Redesigning a minibinder against a Patescibacteria isomerase

The target was an isomerase from the Patescibacteria group, possibly one domain of the full protein.

Target sequence: MNKEKIFKNHRAEPYFTFVKKGIKTVEGRLNKGKYKEIQPKDHIVVFNNEETESFEVVVVGVRNYFSFKELLEKEGLKKVLPNAETLEEGSNIYREFYSEEDEKNFGVVAIEVEVVK

Starting binder: QKLTRAERYRILLEILIAILEKKGKPKGLAEAKEAQKKFEKAMARPVPDSSIAYDIVESVLEEEFYKLLKDN

The two are predicted to dock like this:
């Protein structure tokens, strides 16, 4: 029996569709709480906000960075935020929720996923 | 009469905050209030879209309710 974990998350449009279609393959989060526990081979059930649709992804990579700017540079802006035009725009999206102090204290994690067929 | 995920999270956060205040859990209370602030700010935008805010709330709810259940 596998000890792989199943997580659940919730994505608003357009990010729900981006992940579903394999356009967005990387998620960035503060390396805190449950995001420290997500490992390759874990699964995530992704719901839309209305919970009228869901699909499953498998974690294929987990990588740590010192900041969201570094994460966006190394992973590729479009793999994380397909609708952002610049690294500065992408960094500002994360800054709305996470401070520089948060990044320093916890670091950030890139979670790479693949849609399960 | 179905509650959306956002409505459920809002209610659960209010319940969690009330419990943490009553039990005197200042660290958990600070975490829950910060998550609530970020969540409500995101929900108040003209296009309410904040997968990050949902993820923050989910993490706080799971962690803090788990701790409360283990204490009993």
């Amino acid at each position: 029996m596998n000890k792989e974990k199943i997580f659940k998350n919730h994505r608003a449009e357009p990010y729900f569709t981006f992940v579903k279609k394999g356009i967005k393959t990387v998620e960035g989060r503060l390396n805190k709480g449950k995001y420290k526990e997500i490992q390759p081979k874990d699964h995530i059930v992704v719901f839309n906000n209305e919970e009228t649709e869901s699909f499953e992804v498998v974690v294929v990579g987990v990588r740590n960075y010192f900041s969201f700017k570094e994460l966006l540079e190394k992973e590729g802006l479009k793999k994380v935020l397909p609708n952002a035009e610049t690294l500065e725009e992408g960094s500002n999206i994360y800054r709305e929720f996470y401070s520089e102090e948060d990044e320093k204290n916890f670091g950030v994690v890139a979670i790479e996923v693949e849609v399960v067929k | 009469q179905k509650l959306t995920r956002a409505e459920r999270y809002r209610i659960l956060l209010e319940i969690l905050i009330a419990i943490l205040e009553k039990k005197g859990k200042p660290k958990g209370l600070a975490e829950a209030k910060e998550a609530q602030k970020k969540f409500e700010k995101a929900m108040a935008r003209p296009v309410p879209d904040s997968s990050i805010a949902y993820d923050i709330v989910e993490s706080v709810l799971e962690e803090e309710f788990y701790k409360l259940l283990k204490d009993n």

Every structure here, and every gain or loss in binding, is a computational estimate rather than a measurement.

The first trial made Arg8Lys + Ile52Ser in the binder. Arg8 had formed a salt bridge with the target's Glu51, and Ile52 had rested against the target's Arg29, Tyr94, Phe97 and Tyr98. Predicted affinity decreased sharply, and the variant could not be placed reliably. A small, polar serine probably could not fill the aromatic patch, though the lysine may share the blame.

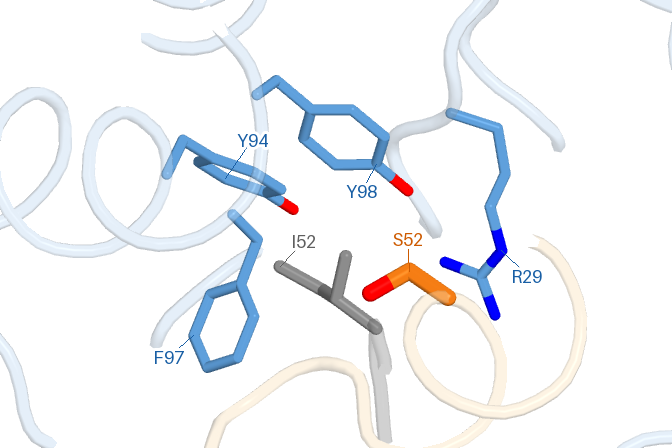
Ile52Ser, with the old side chain in gray, the new one in orange, and the target's Arg29, Tyr94, Phe97 and Tyr98 in blue. The close-ups each come from a single predicted structure, whose polar contacts are dashed; the text goes by what most predictions agree on, which may be fewer bonds.

Asp55His + Ile56Val changed neighbors on the binder's third helix. Asp55 had made salt bridges to the target's Arg11 and Arg29 and a hydrogen bond to its Tyr35, while Ile56 touched its Phe97 and Tyr98. The pair was predicted to be very damaging, leaving no trustworthy binding arrangement. Histidine lacks the negative charge that suits two arginines, and valine offers less hydrophobic surface, so either could have mattered.

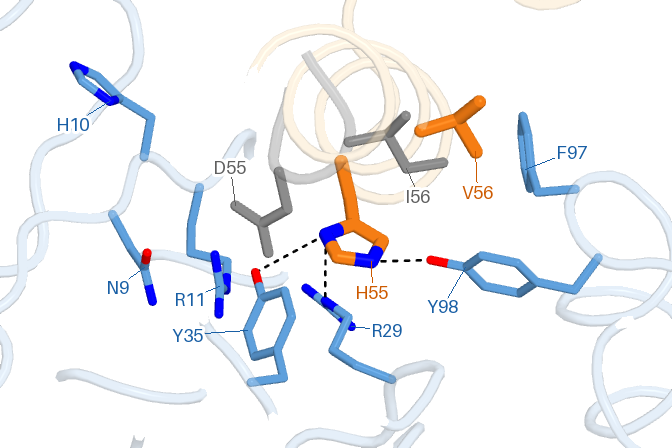
Asp55His and Ile56Val with the target's Arg11, Arg29, Tyr35, Phe97 and Tyr98.

In Glu58Asp + Ser59Phe, the original glutamate had paired with the target's Lys34, which the serine only grazed. Predicted affinity decreased, and the binder's placement became uncertain. Aspartate keeps the charge, so the bulky phenylalanine seemed the likelier cause.

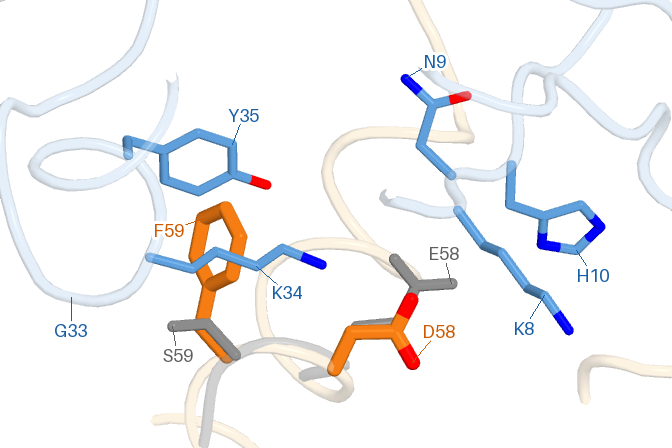
Ser59Phe and Glu58Asp near the target's Gly33, Lys34 and Tyr35, with the variant laid onto the earlier design's pose.

Next came Arg5Tyr + Asp49Tyr + Ser59Asn. The old residues had touched the target's His10, Tyr15 and, faintly, Lys34, respectively. This combination was predicted to be advantageous and became the baseline. The binder settled differently, with Tyr5 still against the target's His10, Asn59 against its Lys32, and Tyr49 spanning its Tyr15, Ile93 and Phe97. A ring plausibly suited that hydrophobic surface better than a carboxylate, although no substitution was tested alone.

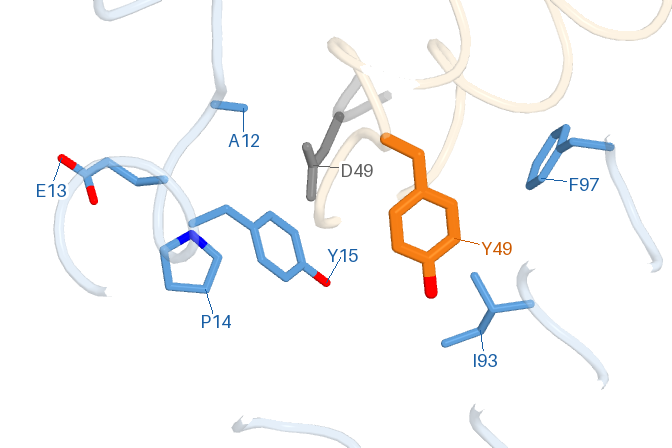
Asp49Tyr with the target's Tyr15, Ile93 and Phe97.

Tyr49Phe + Ser51Asp + Asn59Ser revisited two of those positions. Besides the contacts just made by Tyr49 and Asn59, it put in play Ser51's hydrogen bonds to the target's Arg11 and Arg29. Predicted affinity decreased. Phe49 kept the tyrosine's partners, but Ser59 lost touch with the target, and Asp51 traded the arginine hydrogen bonds for one to the target's Ala12 backbone. The changes at 51 and 59 therefore looked more suspect.

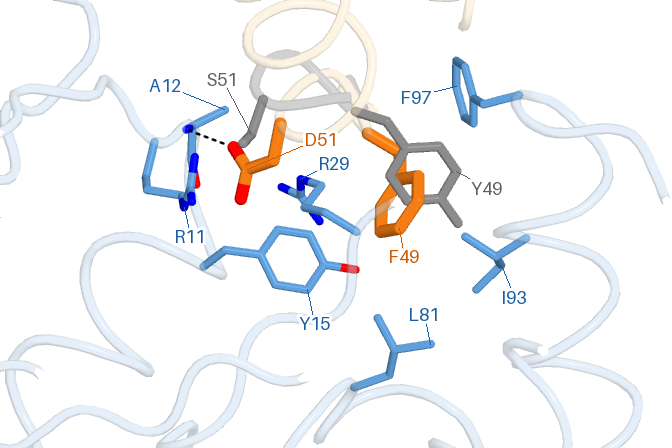
Ser51Asp and Tyr49Phe with the target's Arg11, Ala12, Tyr15, Arg29, Ile93 and Phe97.

Arg45Asn + Tyr49His replaced a loop arginine bridged to the target's Glu96, along with the tyrosine lying on its Tyr15, Ile93 and Phe97. Predicted affinity increased, and both substitutions were carried forward. Asn45 made no lasting contact, while His49 kept all the tyrosine's partners. The binder moved, bringing Pro48 against the target's Glu13 and restoring an earlier salt bridge from Glu31 to the target's Lys32. The smaller ring may have allowed a better fit.

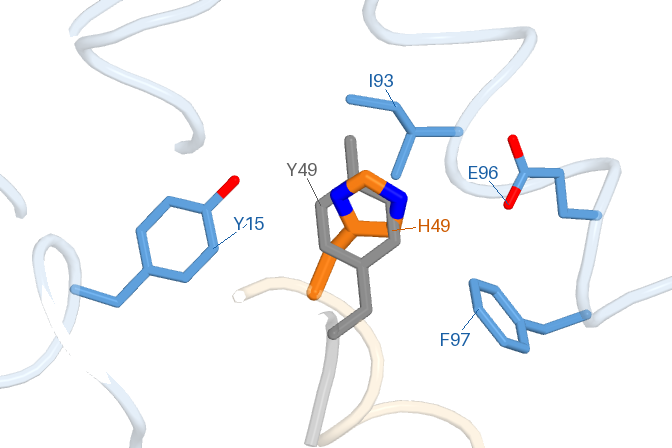
Tyr49His with the target's Tyr15, Ile93, Glu96 and Phe97.

The following trial was Asp55His + Glu62Arg. Asp55 was bonded to the target's Arg11, Arg29 and Tyr35, and Glu62 skimmed its Lys34. A large decrease in predicted affinity followed, with no dependable model of the complex. Both substitutions removed negative charge from a positive region. Histidine at 55 had now coincided with this result twice, suggesting that the aspartate mattered.

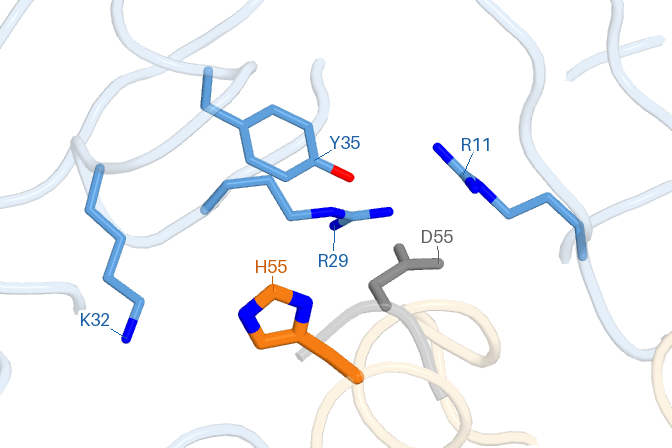
Asp55His with the target's Arg11, Arg29, Lys32 and Tyr35.

Before Ser51Thr + Lys70Ala, Ser51 only brushed the target's His10, Arg11 and Arg29, and Lys70 had no regular partner. The pair was predicted to be advantageous and formed the new baseline. Thr51 hydrogen-bonded to the target's His10 backbone and Arg11, and His49 gained a hydrogen bond to the target's Glu96. Threonine's extra methyl may have steadied its hydroxyl. Ala70 stayed off the interface, though an indirect contribution remained possible.

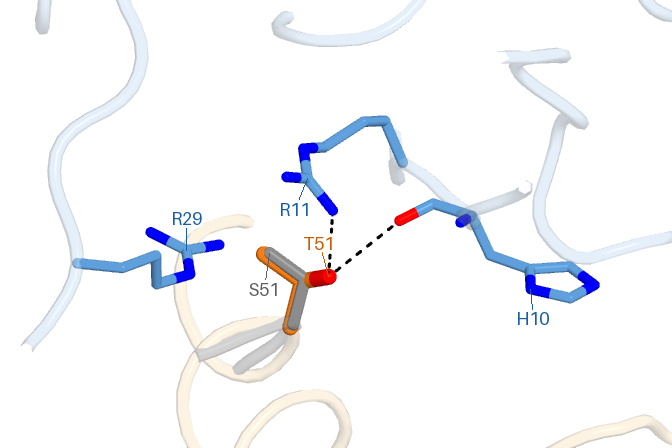
Ser51Thr with the target's His10, Arg11 and Arg29.

His49Tyr + Glu58Asp altered the histidine touching the target's Ile93, Glu96 and Phe97, and the glutamate bridged to its Lys34. Here predicted affinity decreased. Asp58 kept the bridge, but Tyr49 lost the Ile93 contact and the Glu96 hydrogen bond. The binder also slid, taking Pro48 off the target's Glu13, Pro14 and Tyr15, perhaps to accommodate the larger ring.

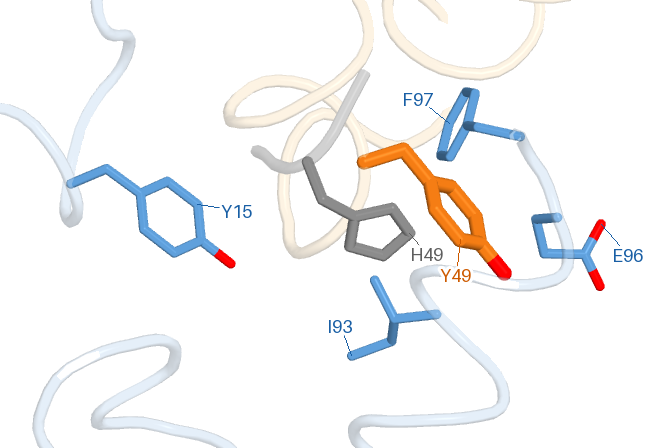
His49Tyr with the target's Tyr15, Ile93, Glu96 and Phe97.

In His49Tyr + Tyr54Phe + Glu62Asp, His49 started with those same partners, Tyr54 had no consistent contact, and Glu62 lay just within reach of the target's Lys34. The set was predicted to be damaging. The binder reoriented, and Phe54 met the target's His10, Arg11, Ala12 and Asn49. That apparently did not repay the loss of the Glu96 hydrogen bond, the binder's Glu31 salt bridge and some of its Pro48 packing. Asp62 had no stable partner.

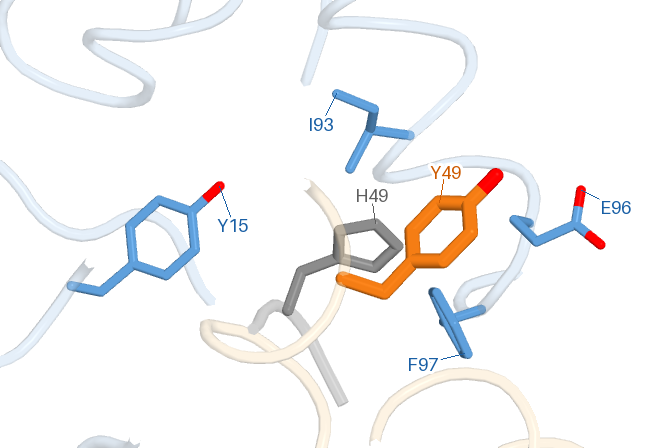
His49Tyr alongside the target's Tyr15, Ile93, Glu96 and Phe97.

Glu31Ile + Ser50Ala + Glu58Asp changed two acids, paired with the target's Lys32 and Lys34 respectively, and a serine that grazed its Phe97. Predicted affinity decreased steeply. Ala50 and Asp58 behaved much like their predecessors, but Ile31 made no lasting contact, and Thr51 lost its bond to the target's His10 backbone. Giving up the charge pair with Lys32 was a plausible cause.

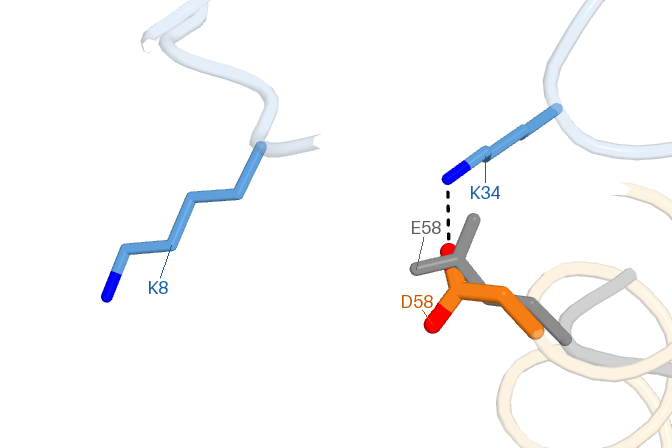
Glu58Asp with the target's Lys8 and Lys34.

His49Tyr + Tyr54Phe was then tried with Glu62 left alone. Again the histidine had touched the target's Ile93, Glu96 and Phe97, and Tyr54 had no firm partner. This too was predicted to be damaging. Tyr49 retained the histidine's partners, including the hydrogen bond, and Phe54 only skimmed the target's Asn49, so the contacts did not explain the decrease.

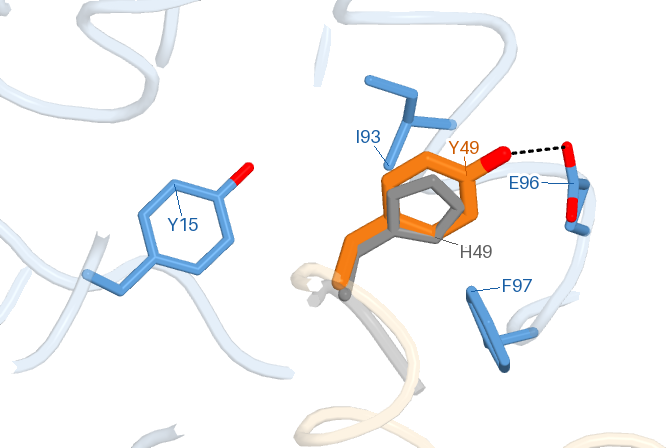
His49Tyr among the target's Tyr15, Ile93, Glu96 and Phe97.

Tyr9Leu + Thr51Ser replaced a first-helix tyrosine that made no regular target contact and the threonine bonded to the target's His10 and Arg11. The result was a large decrease in predicted affinity. Ser51 lacked both hydrogen bonds, and the binder shifted, breaking its links to the target's Lys32 and Glu96. This fitted a steadying role for threonine, but Leu9, still off the interface, might also have disturbed the binder's own packing.

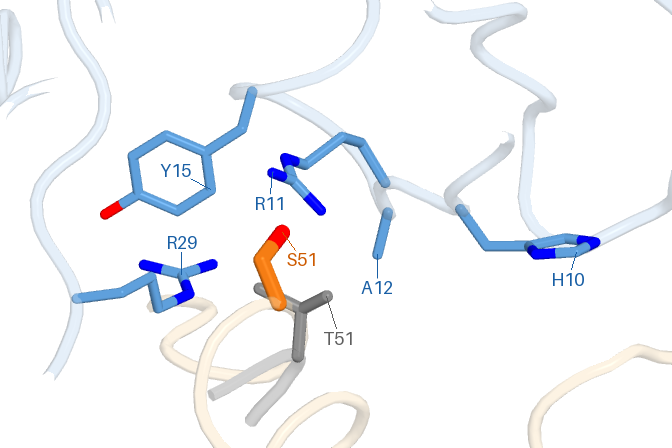
Thr51Ser with the target's His10, Arg11 and Arg29.

Thr51Val + Glu58Asp involved the same hydrogen-bonding threonine and the glutamate paired with the target's Lys34. It was predicted to be strongly damaging. Asp58 held its salt bridge, but Val51 lay against the target's Tyr15 in a displaced binder. Valine has threonine's shape without its hydroxyl, so branching alone was probably not enough.

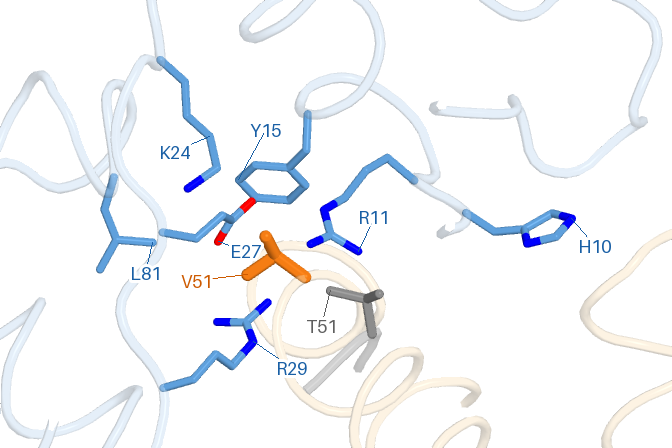
Thr51Val with the target's His10, Arg11, Tyr15 and Arg29.

Pro48Ile + Asn59His came next. Pro48 had nestled against the target's Glu13, Pro14 and Tyr15, while Asn59 hydrogen-bonded to the backbone of its Lys32 and Lys34 and touched its Tyr35. Predicted affinity decreased greatly. In a rearranged complex, Ile48 met the target's Phe97 instead, and His59 hardly reached its Lys32. Both the compact proline and the backbone-binding amide may have been needed to hold the helix in position.

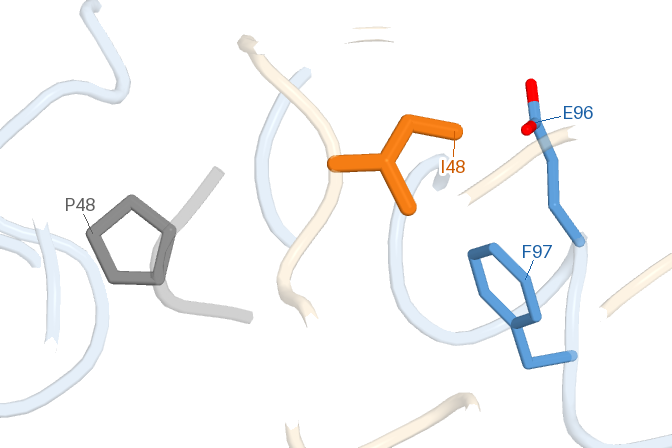
Pro48Ile with the target's Glu96 and Phe97, the old binder laid onto the new pose.

In Ala6Lys + Glu58Asp, the alanine had no persistent contact and the glutamate was bridged to the target's Lys34. Predicted affinity increased, and the pair joined the baseline. Lys6 lightly touched the target's Asn49, Asp58 kept the bridge, and His49 regained the target's Tyr15. These modest changes did not clearly explain the gain, but Glu58Asp was evidently tolerated here, suggesting that its earlier companions had driven the decreases.

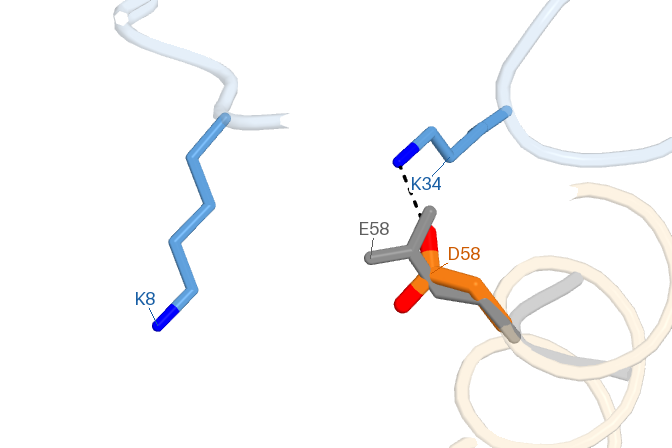
Glu58Asp beside the target's Lys8 and Lys34.

Ala53Gln + Glu63Gln changed an alanine lying against the target's Phe97 and a glutamate at the fringe of its Lys32 and Gly33. The pair was predicted to be severely damaging, and no reliable placement emerged. Glutamine may have been too large for the space beside Phe97, though the lost charge at 63 could also have counted.

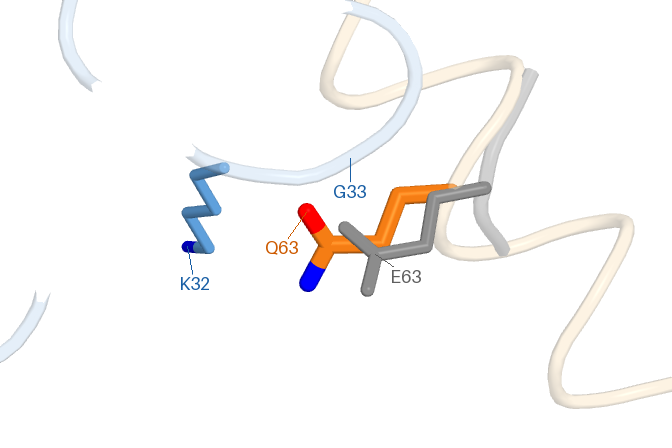
Glu63Gln near the target's Lys32 and Gly33, with the variant laid onto the earlier design's pose.

The best design overall was thus the baseline reached with Ala6Lys + Glu58Asp. Relative to the start it carried Arg5Tyr + Ala6Lys + Arg45Asn + Asp49His + Ser51Thr + Glu58Asp + Ser59Asn + Lys70Ala, with a confidently modelled interface and a large increase in predicted affinity.

Final binder: QKLTYKERYRILLEILIAILEKKGKPKGLAEAKEAQKKFEKAMANPVPHSTIAYDIVDNVLEEEFYKLLADN

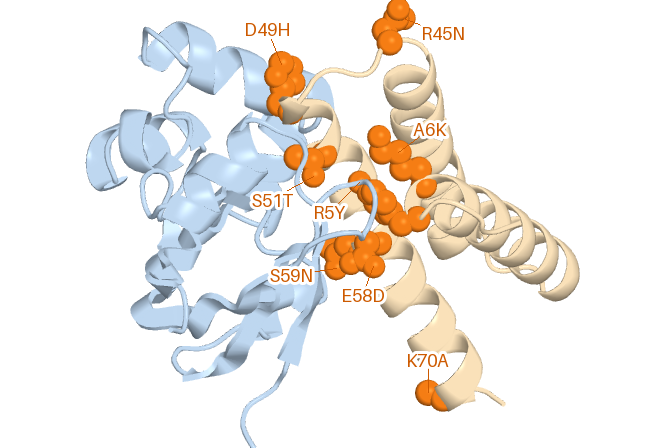
The final complex, with the target in pale blue, the binder in pale orange and the side chains that differ from the start as orange spheres.

For this target, the predictions favored an interface carried mainly by the binder's third helix, although substitutions always came in groups and individual roles remain inferred. The target's Tyr94, Phe97 and Tyr98 suited hydrophobic cover from Ile52 and Ile56, with a small Ala53 beside Phe97. Its Tyr15 region suited proline at binder position 48 and a ring at 49, preferably histidine. Threonine at 51 and asparagine at 59 supplied hydrogen bonds to the target's backbone.

The predictions also favored acids opposite the target's positive residues: Asp55 for Arg11 and Arg29, Glu31 for Lys32, and either acid at 58 for Lys34. They argued against removing the charge at 31 or 55, shrinking the isoleucines, replacing Pro48 or Thr51, and putting bulky side chains at 53 or 59.